Q: The target is the putative 60S ribosomal protein L30 from Entamoeba: MSSTKQAKKTQEGVNSKLALVTKSGKYVLGTKATLKTIRDGKSKLVIISSNCPPLERAKIEYYAVLAKVQVVHYAGSNVDLGTACGRYFAVSVLSIIDGGDSDILKASE

The starting antibody Fv, numbered sequentially along each chain, is: VH: EVQLQQSGAELVRAGSSVKMSCKASGYTFEWFYMNWVKQRPGQGLEWIGYIYPGTGETKYNEKFKGKTTLTVDKSSSTAYMQLRSLTSEDSAVYFCARAIMTSILSFMDYWGQGTTLTVSS VL: DIQMTQTTSSLSASLGDRVTISCRASQDISNLLNWYQQKPDGTVKLLIYYTDLLDSGVPSRFSGSGSGTDYSLTISNLEQEDIATYFCQQGGSSPYTFGGGTKLEIK

Here is the predicted structure of the unmutated complex.
């Protein structure tokens, strides 16, 4: 679909925005924590890695649809997403509660 | 408030191309798929395709491949649809619509007002 | 491609009536079915997604039901503002196909 070069460039922009979320925002990592934020109505955006296990992805997406929470399909692997969040472990899914100084949730004018 | 403001009506000659726009406001443009839908007068709706502004990924209904090119300009939060080699069959109202899309379900929760295209011989 | 059929193209009913609009898919779509309203001025809005979930601001007199291949939209206590054309749409797999629409008129 998209060229590999365009997908990589877009991912780098998302990574910068995620880095700011980890510094000044509120977020959770992992399937269980993400589902809790969706159930509690606290989730503003869900990000899922390209290699998230299919059953976990289906579960997250099902509850996101019910709650009308947008899901971002991250182009990178769970290793790439973990690194973007400043972690030394893989992250298959995360939920953003508050973007802080990041414009990751900013509405266009 | 989410708004999708589409460009004005177009009257164009058969054989030419047209590019119409859809300006988004009130939400984070890059995280929501932008879909395009065709409606011929007095007829139903046809899904044309989508673009995901976050990655530039596109998907087209096979009927519209070769006819249609979807693009975005993230800096202006604007989606574009170009139609080429116009014929009278392309005369229709064209909607842009924001969608929430997952691997399970897609639904279009906000629609633009439509752009009327009239193709003359 | 999944074909969506609304066999009733036009429907007349009185204010206060209960109206049901039917939609059939050519194959099982597992409740991945949405409903849209198009007003006479041409504006379109989402009413229902995922068979029976009302979009924000949609009056509770609208409801959806169905499973497998057979789905319906019900409008209870019909009001003047409900004059519109109603489209079903399967949202499970591309191309995301629409039914032919059911035009509702109040008499």
């Amino acid at each position: 679909m998209s060229s590999t070069k365009q997908a990589k460039k877009t991912q780098e922009g998302v990574n910068s925005k995620l880095a700011l979320v980890t510094k000044s925002g509120k977020y959770v990592l992992g399937t269980k924590a993400t589902l809790k934020t969706i159930r509690d109505g606290k989730s503003k955006l869900v990000i899922i890695s390209s290699n998230c296990p299919p059953l976990e992805r289906a579960k997250i997406e099902y509850y996101a649809v019910l709650a009308k929470v947008q899901v971002v399909h991250y182009a990178g692997s769970n290793v790439d997403l973990g690194t973007a969040c400043g972690r030394y472990f893989a992250v298959s899914v995360l939920s953003i509660i508050d973007g802080g100084d990041s414009d990751i949730l900013k509405a266009s004018e | 408030e989410v708004q999708l403001q589409q460009s004005g009506a177009e009257l164009v000659r058969a054989g030419s191309s047209v590019k119409m726009s859809c300006k988004a406001s009130g939400y984070t443009f890059e995280w929501f798929y932008m879909n395009w839908v065709k409606q011929r007068p007095g007829q139903g709706l046809e899904w044309i395709g989508y673009i995901y502004p976050g990655t530039g990924e596109t998907k087209y209904n096979e009927k519209f491949k070769g006819k249609t090119t979807l693009t975005v300009d993230k800096s202006s939060s604007t989606a574009y649809m170009q139609l080429r080699s116009l014929t009278s069959e392309d005369s229709a109202v064209y909607f842009c619509a924001r969608a929430i899309m997952t691997s399970i379900l897609s639904f279009m929760d906000y629609w633009g007002q439509g752009t009327t295209l009239t193709v003359s011989s | 491609d999944i074909q969506m059929t609304q066999t009733t193209s036009s429907l007349s009913a009185s204010l206060g009536d209960r109206v049901t609009i039917s939609c059939r898919a050519s194959q099982d779509i597992s409740n991945l079915l949405n409903w849209y309203q198009q007003k006479p001025d041409g504006t379109v809005k989402l009413l229902i997604y995922y068979t029976d979930l009302l979009d924000s601001g949609v009056p509770s007199r609208f409801s959806g039901s169905g499973s497998g291949t057979d789905y319906s939209l019900t409008i209870s206590n019909l009001e003047q503002e409900d004059i519109a054309t109603y489209f079903c749409q399967q949202g499970g797999s591309s191309p995301y196909t629409f039914g032919g629409g059911t035009k509702l008129e109040i008499k």

A: All structures and binding outcomes here come from computational prediction, not measurement.

Q: Round 1 is VH F32Y/T55N. VH Phe32 packs against target Gln70, while VH Thr55 touches target Thr10 and hydrogen-bonds through its backbone to Gln6. Is the predicted effect on affinity positive, negative or null?

A: Positive, so this becomes the incumbent. VH Tyr32 keeps the Gln70 contact, while VH Asn55 loses the bond and only grazes Thr10. These contacts don't explain the gain, and neither change can be credited alone.

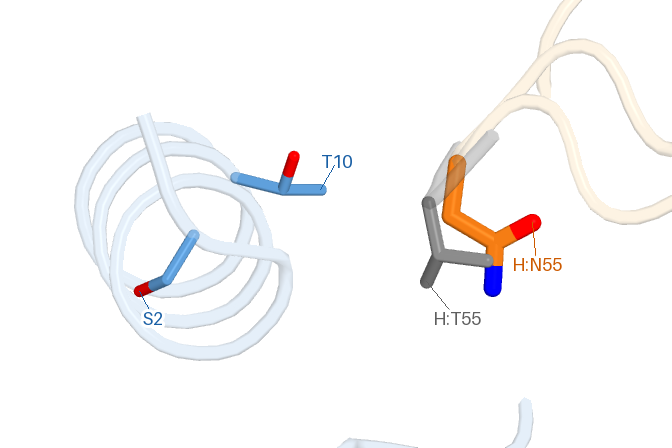
VH T55N near target Ser2 and Thr10, with the old side chain gray, the new one orange and target residues blue. Here and below, any dashes link polar atoms that lie close in one sampled model; some don't hold up in repeat predictions, and the text doesn't count them.

Q: VH Ile100, in CDR-H3, rests against target Lys68. True or false: VH I100M is predicted to favor binding.

A: False; it is about level, and the incumbent stays. Methionine also reaches target Val69 and Gln70, but its flexibility may offset the extra contact.

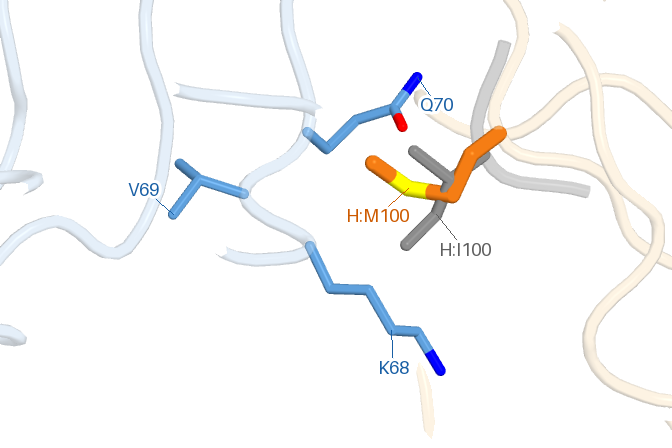
VH I100M with target Lys68, Val69 and Gln70.

Q: VH Tyr27 makes backbone hydrogen bonds to target Ser108, and VL Tyr50 lies against target Tyr62 and Leu66. Does VH Y27F/VL Y50N make a better or worse predicted binder?

A: Worse. VH Phe27 keeps the backbone bonds, but VL Asn50 loses Tyr62, and VH Ser77 replaces VH Ala24 in bonding to Ser108. Lost aromatic packing is a plausible cause, though the changes aren't separated.

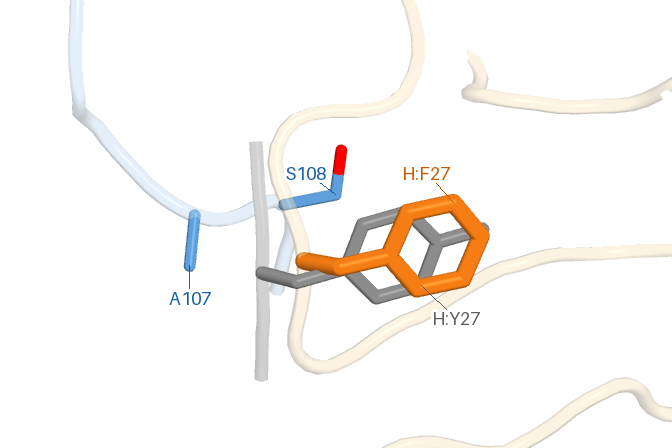
VH Y27F beside target Ala107 and Ser108.

Q: VH Asp109 forms a salt bridge with target Lys68. After VH D109L, does predicted binding go down?

A: Yes, sharply, and no reliable complex emerges. Leucine cannot pair with the lysine's positive charge, which suggests the bridge is an anchor.

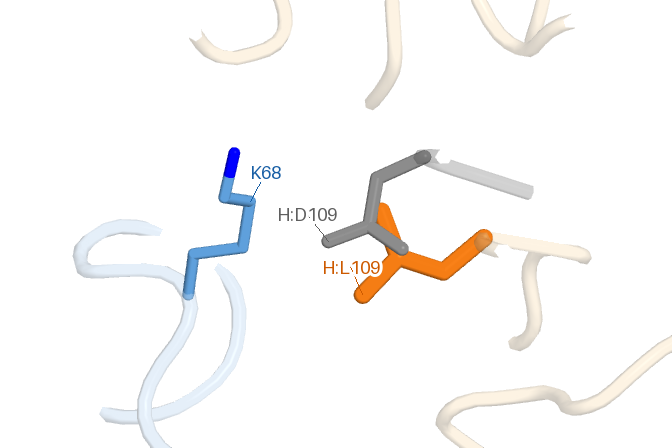
VH D109L with target Lys68.

Q: VH Thr102 sits against Glu61 and Val65 on a target helix, and VL Leu53 against its Leu66. What is the predicted effect of VH T102G/VL L53W?

A: Strongly negative. VH Gly102 hardly reaches either partner and VH Ile104 loses Glu61, while VL Trp53 holds Leu66. Glycine may loosen CDR-H3, or tryptophan may crowd the fit.

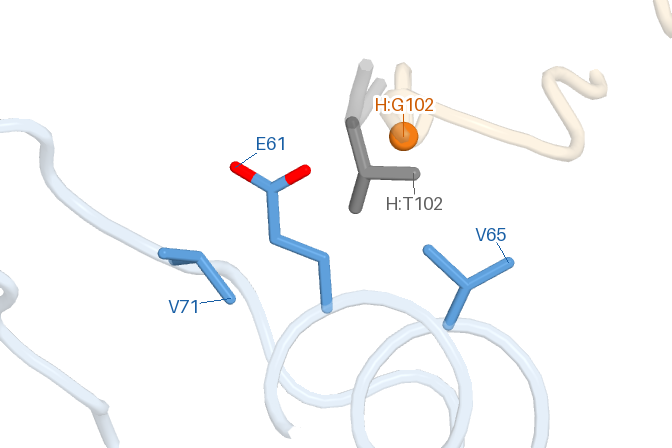
VH T102G with target Glu61, Val65 and Val71.

Q: VH Thr28, in CDR-H1, nestles against target Leu105 and Lys106 and hydrogen-bonds to their backbone. True or false: VH T28M should favor binding in the model.

A: False; it disfavors it. Methionine merely brushes target Lys17 and the C-terminal tail. Without a hydroxyl, it presumably cannot pin that backbone.

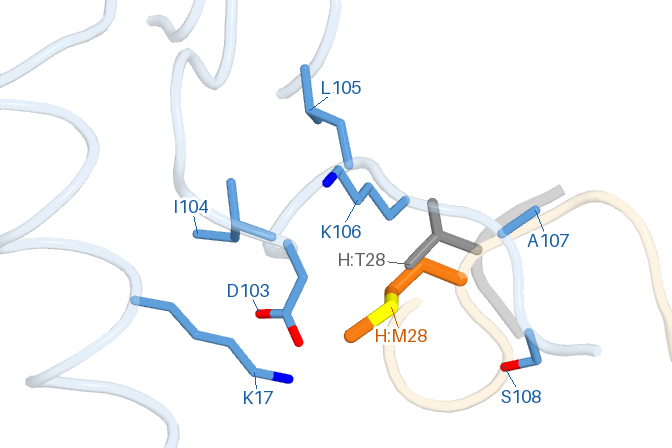
VH T28M with target Lys17 and the stretch from Asp103 to Ser108.

Q: VH Phe107 lies along target Lys68. Is VH F107R a better or worse predicted binder?

A: Much worse, with no dependable binding position. Arginine probably puts a repelling charge where a ring cushioned the lysine's hydrocarbon stem.

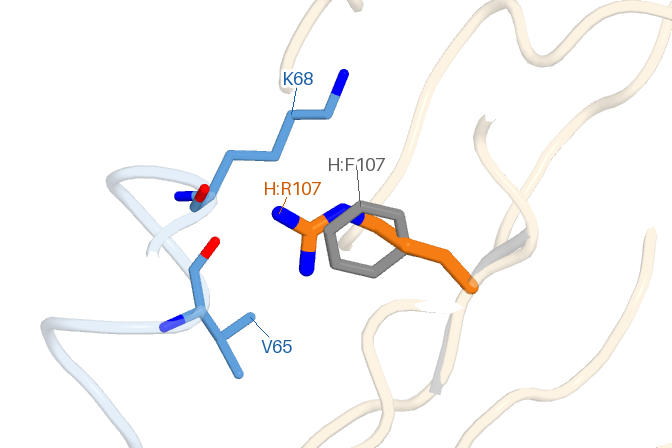
VH F107R laid onto the earlier design's pose, with target Val65 and Lys68.

Q: VH Thr102 contacts target Glu61 and Val65, and VL Asp55 forms a salt bridge with target Lys68. Does predicted binding fall with VH T102N/VL D55W?

A: Yes, steeply, and the placement becomes uncertain. Losing a charge partner for Lys68 would echo VH D109L, but replacing the threonine may also matter.

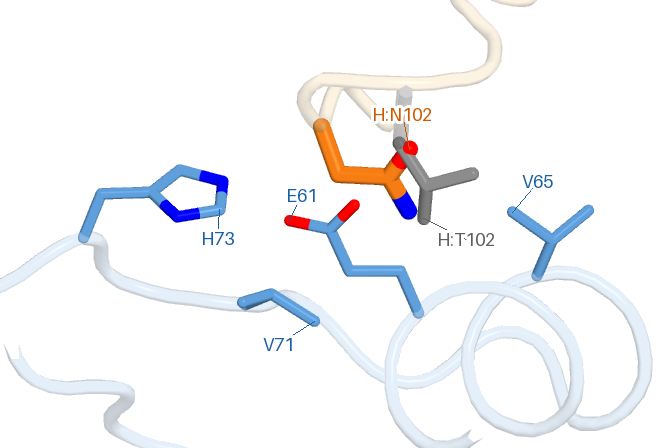
VH T102N with target Glu61, Val65, Val71 and His73.

Q: VH Gly26 bonds backbone to backbone with target Ser108, and VL Leu53 touches target Leu66. Is VH G26R/VL L53G predicted to be positive, negative or null?

A: Roughly null, so the incumbent stands. VH Arg26 keeps the bond, which needs no side chain. VL Gly53 lets go of Leu66, but VL Tyr49 picks it up, perhaps compensating.

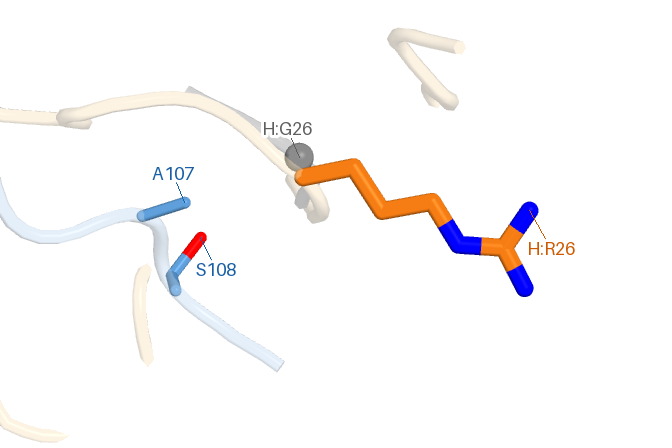
VH G26R beside target Ala107 and Ser108.

Q: VH Leu105, in CDR-H3, packs against target Val65. True or false: VH L105F favors predicted binding.

A: True, and it is carried forward. The ring stays on Val65, now joined by VH Phe107, and the VH Met101 backbone bonds to target Gln70. VH Ser25 gains target Glu109, while some contact with target Glu61 is lost. The larger hydrophobe likely seats the loop better over the valine.

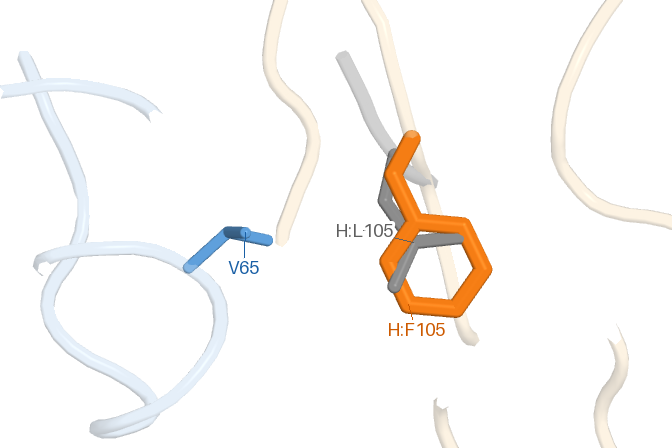
VH L105F with target Val65.

Q: VH Ala99 only skims target Gln70. Better or worse, by prediction, with VH A99D?

A: Far worse, without a trustworthy pose. So faint a contact explains little; a charge at the base of CDR-H3 may disturb the loop's shape.

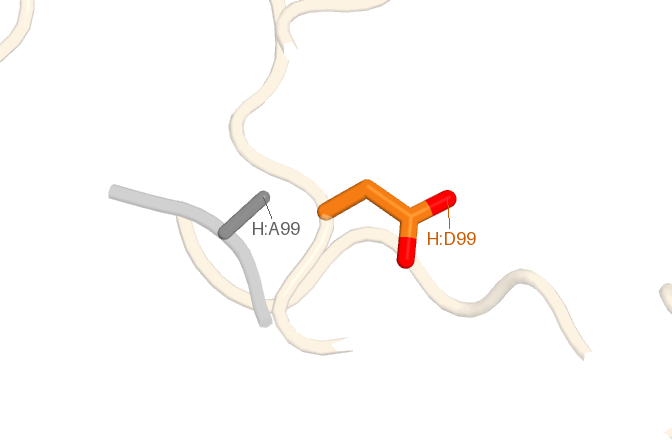
VH A99D, with no target residue close enough to be drawn.

Q: Framework residue VL Tyr49 now lies against target Leu66 and Lys68 and hydrogen-bonds to the Leu66 backbone. Does VL Y49N lower predicted binding?

A: Yes, greatly. Asparagine just grazes target Val65, while VH Ile100 loses Lys68 and VL Tyr50 loses Leu66. It seems too short to fill the ring's place or support its neighbors.

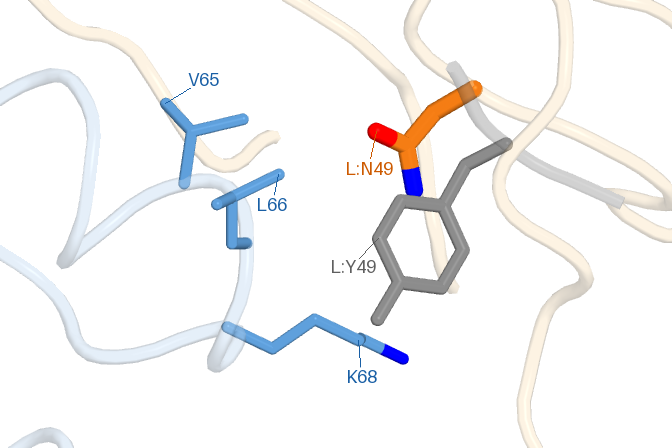
VL Y49N with target Val65, Leu66 and Lys68.

Q: VH Gly26 holds its backbone bond to target Ser108, and VL Tyr50 touches target Leu66. What effect is expected from VH G26A/VL Y50N?

A: A strongly negative one, with no credible docking. VH position 26 accepted arginine earlier, and both designs carrying VL Y50N suffer. Suspicion falls on losing the tyrosine, though that change is never isolated.

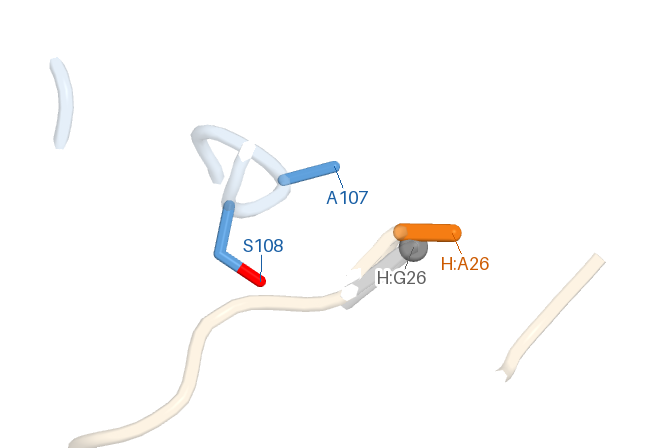
VH G26A laid onto the earlier design's pose, beside target Ala107 and Ser108.

Q: VH Trp31 sits among target Val14, Leu45, Val72 and Ile104, and hydrogen-bonds to the Ile104 backbone. True or false: VH W31E is predicted to help binding.

A: False; it hurts badly, and no convincing complex forms. Glutamate would leave this greasy pocket underfilled and bury a charge in it.

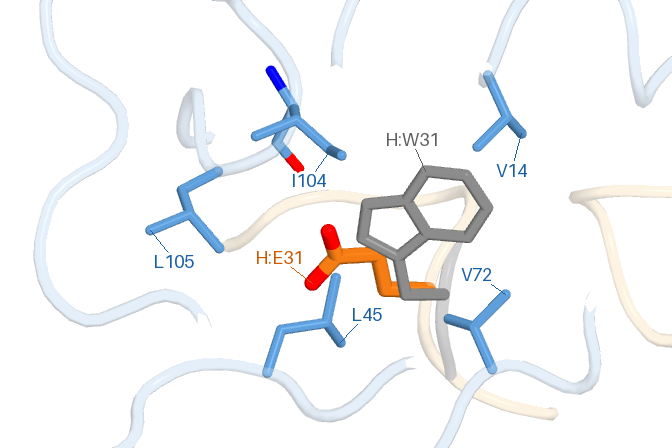
VH W31E laid onto the earlier design's pose, with target Val14, Leu45, Val72, Ile104 and Leu105.

Q: VH Tyr32 rests on target Gln70. Does VH Y32Q give a better or worse modelled binder?

A: Much worse. Glutamine still meets Gln70, but VH Phe107 loses target Val65 and VL Tyr49 loses target Leu66. A ring here, phenylalanine or tyrosine, may brace the wider interface.

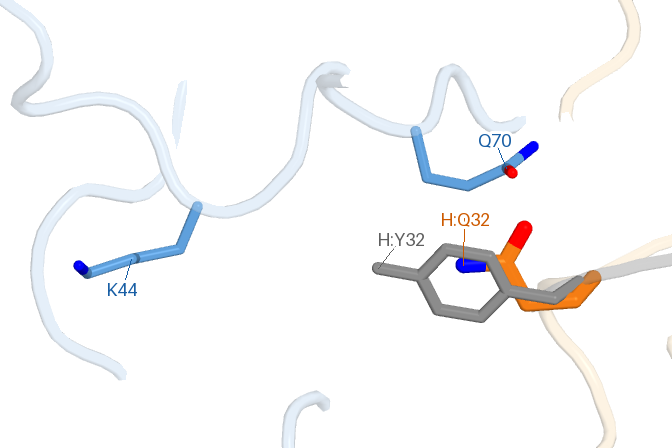
VH Y32Q with target Lys44 and Gln70.

Q: VH Phe105 covers target Val65. Does predicted binding drop after VH F105E?

A: Yes, heavily, with no settled pose. Unlike leucine or phenylalanine, glutamate is a poor match for valine, and nearby target Glu61 may repel it.

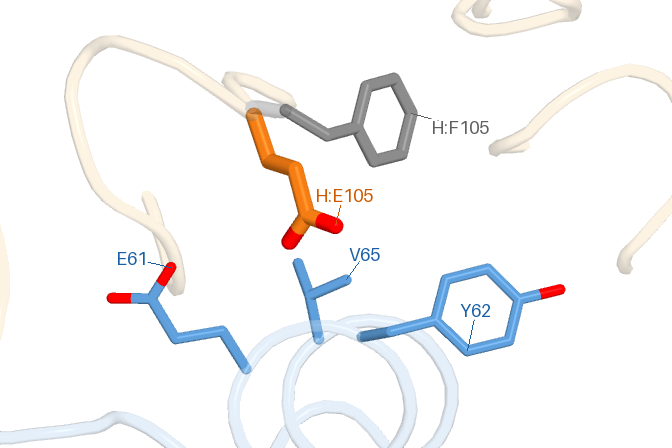
VH F105E laid onto the earlier design's pose, with target Glu61, Tyr62 and Val65.

Q: VH Gly54, in CDR-H2, hydrogen-bonds through its backbone to target Thr10. Is the predicted effect of VH G54F positive, negative or null?

A: Positive, making it the incumbent. The bond goes, but the ring packs against target Thr10, Val14 and Val72. It apparently covers hydrophobic surface beside VH Trp31 that glycine could not reach.

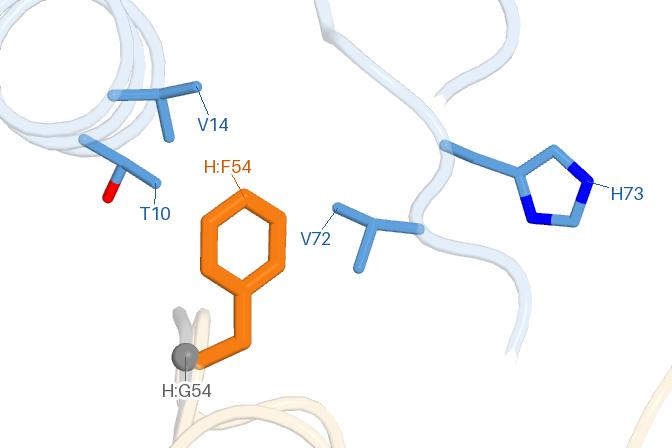
VH G54F with target Thr10, Val14, Val72 and His73.

Q: Which design is best overall?

A: The one carrying VH F32Y/G54F/T55N/L105F, predicted to bind far better than the start, with a confidently modelled interface: VH: EVQLQQSGAELVRAGSSVKMSCKASGYTFEWYYMNWVKQRPGQGLEWIGYIYPFNGETKYNEKFKGKTTLTVDKSSSTAYMQLRSLTSEDSAVYFCARAIMTSIFSFMDYWGQGTTLTVSS VL: DIQMTQTTSSLSASLGDRVTISCRASQDISNLLNWYQQKPDGTVKLLIYYTDLLDSGVPSRFSGSGSGTDYSLTISNLEQEDIATYFCQQGGSSPYTFGGGTKLEIK

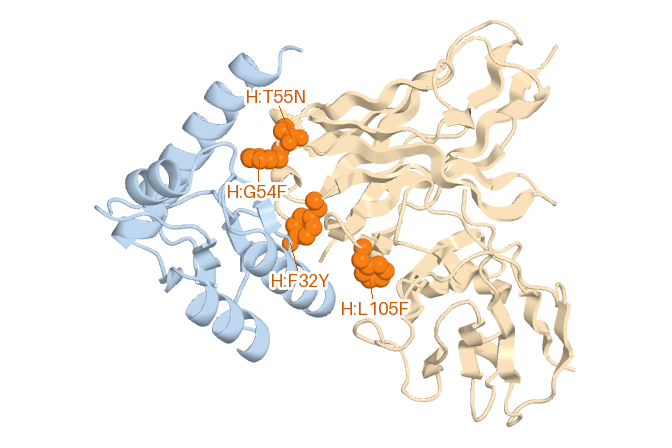
The whole final complex, with the target pale blue, the binder pale orange and side chains that differ from the start as orange spheres.

Q: What does this target want from a binder?

A: The predictions favor aromatic rings on its hydrophobic patches: VH Trp31 and Phe54 around target Val14, Leu45, Val72 and Ile104, and VH Phe105 and Phe107 with VL Tyr49 and probably Tyr50 along target Val65 and Leu66. A ring at VH 32 also suits target Gln70.

Target Lys68 calls for acidic partners, VH Asp109 and probably VL Asp55. The target's tail is held by CDR-H1 backbone bonds and the small hydroxyl side chain of VH Thr28. VH Thr102 looks worth keeping, though it is only changed in pairs.

The predictions argue against charges at VH 31, 99, 105 and 107, and against trading interface rings for smaller polar side chains. Extra contact alone, as with VH I100M, need not help.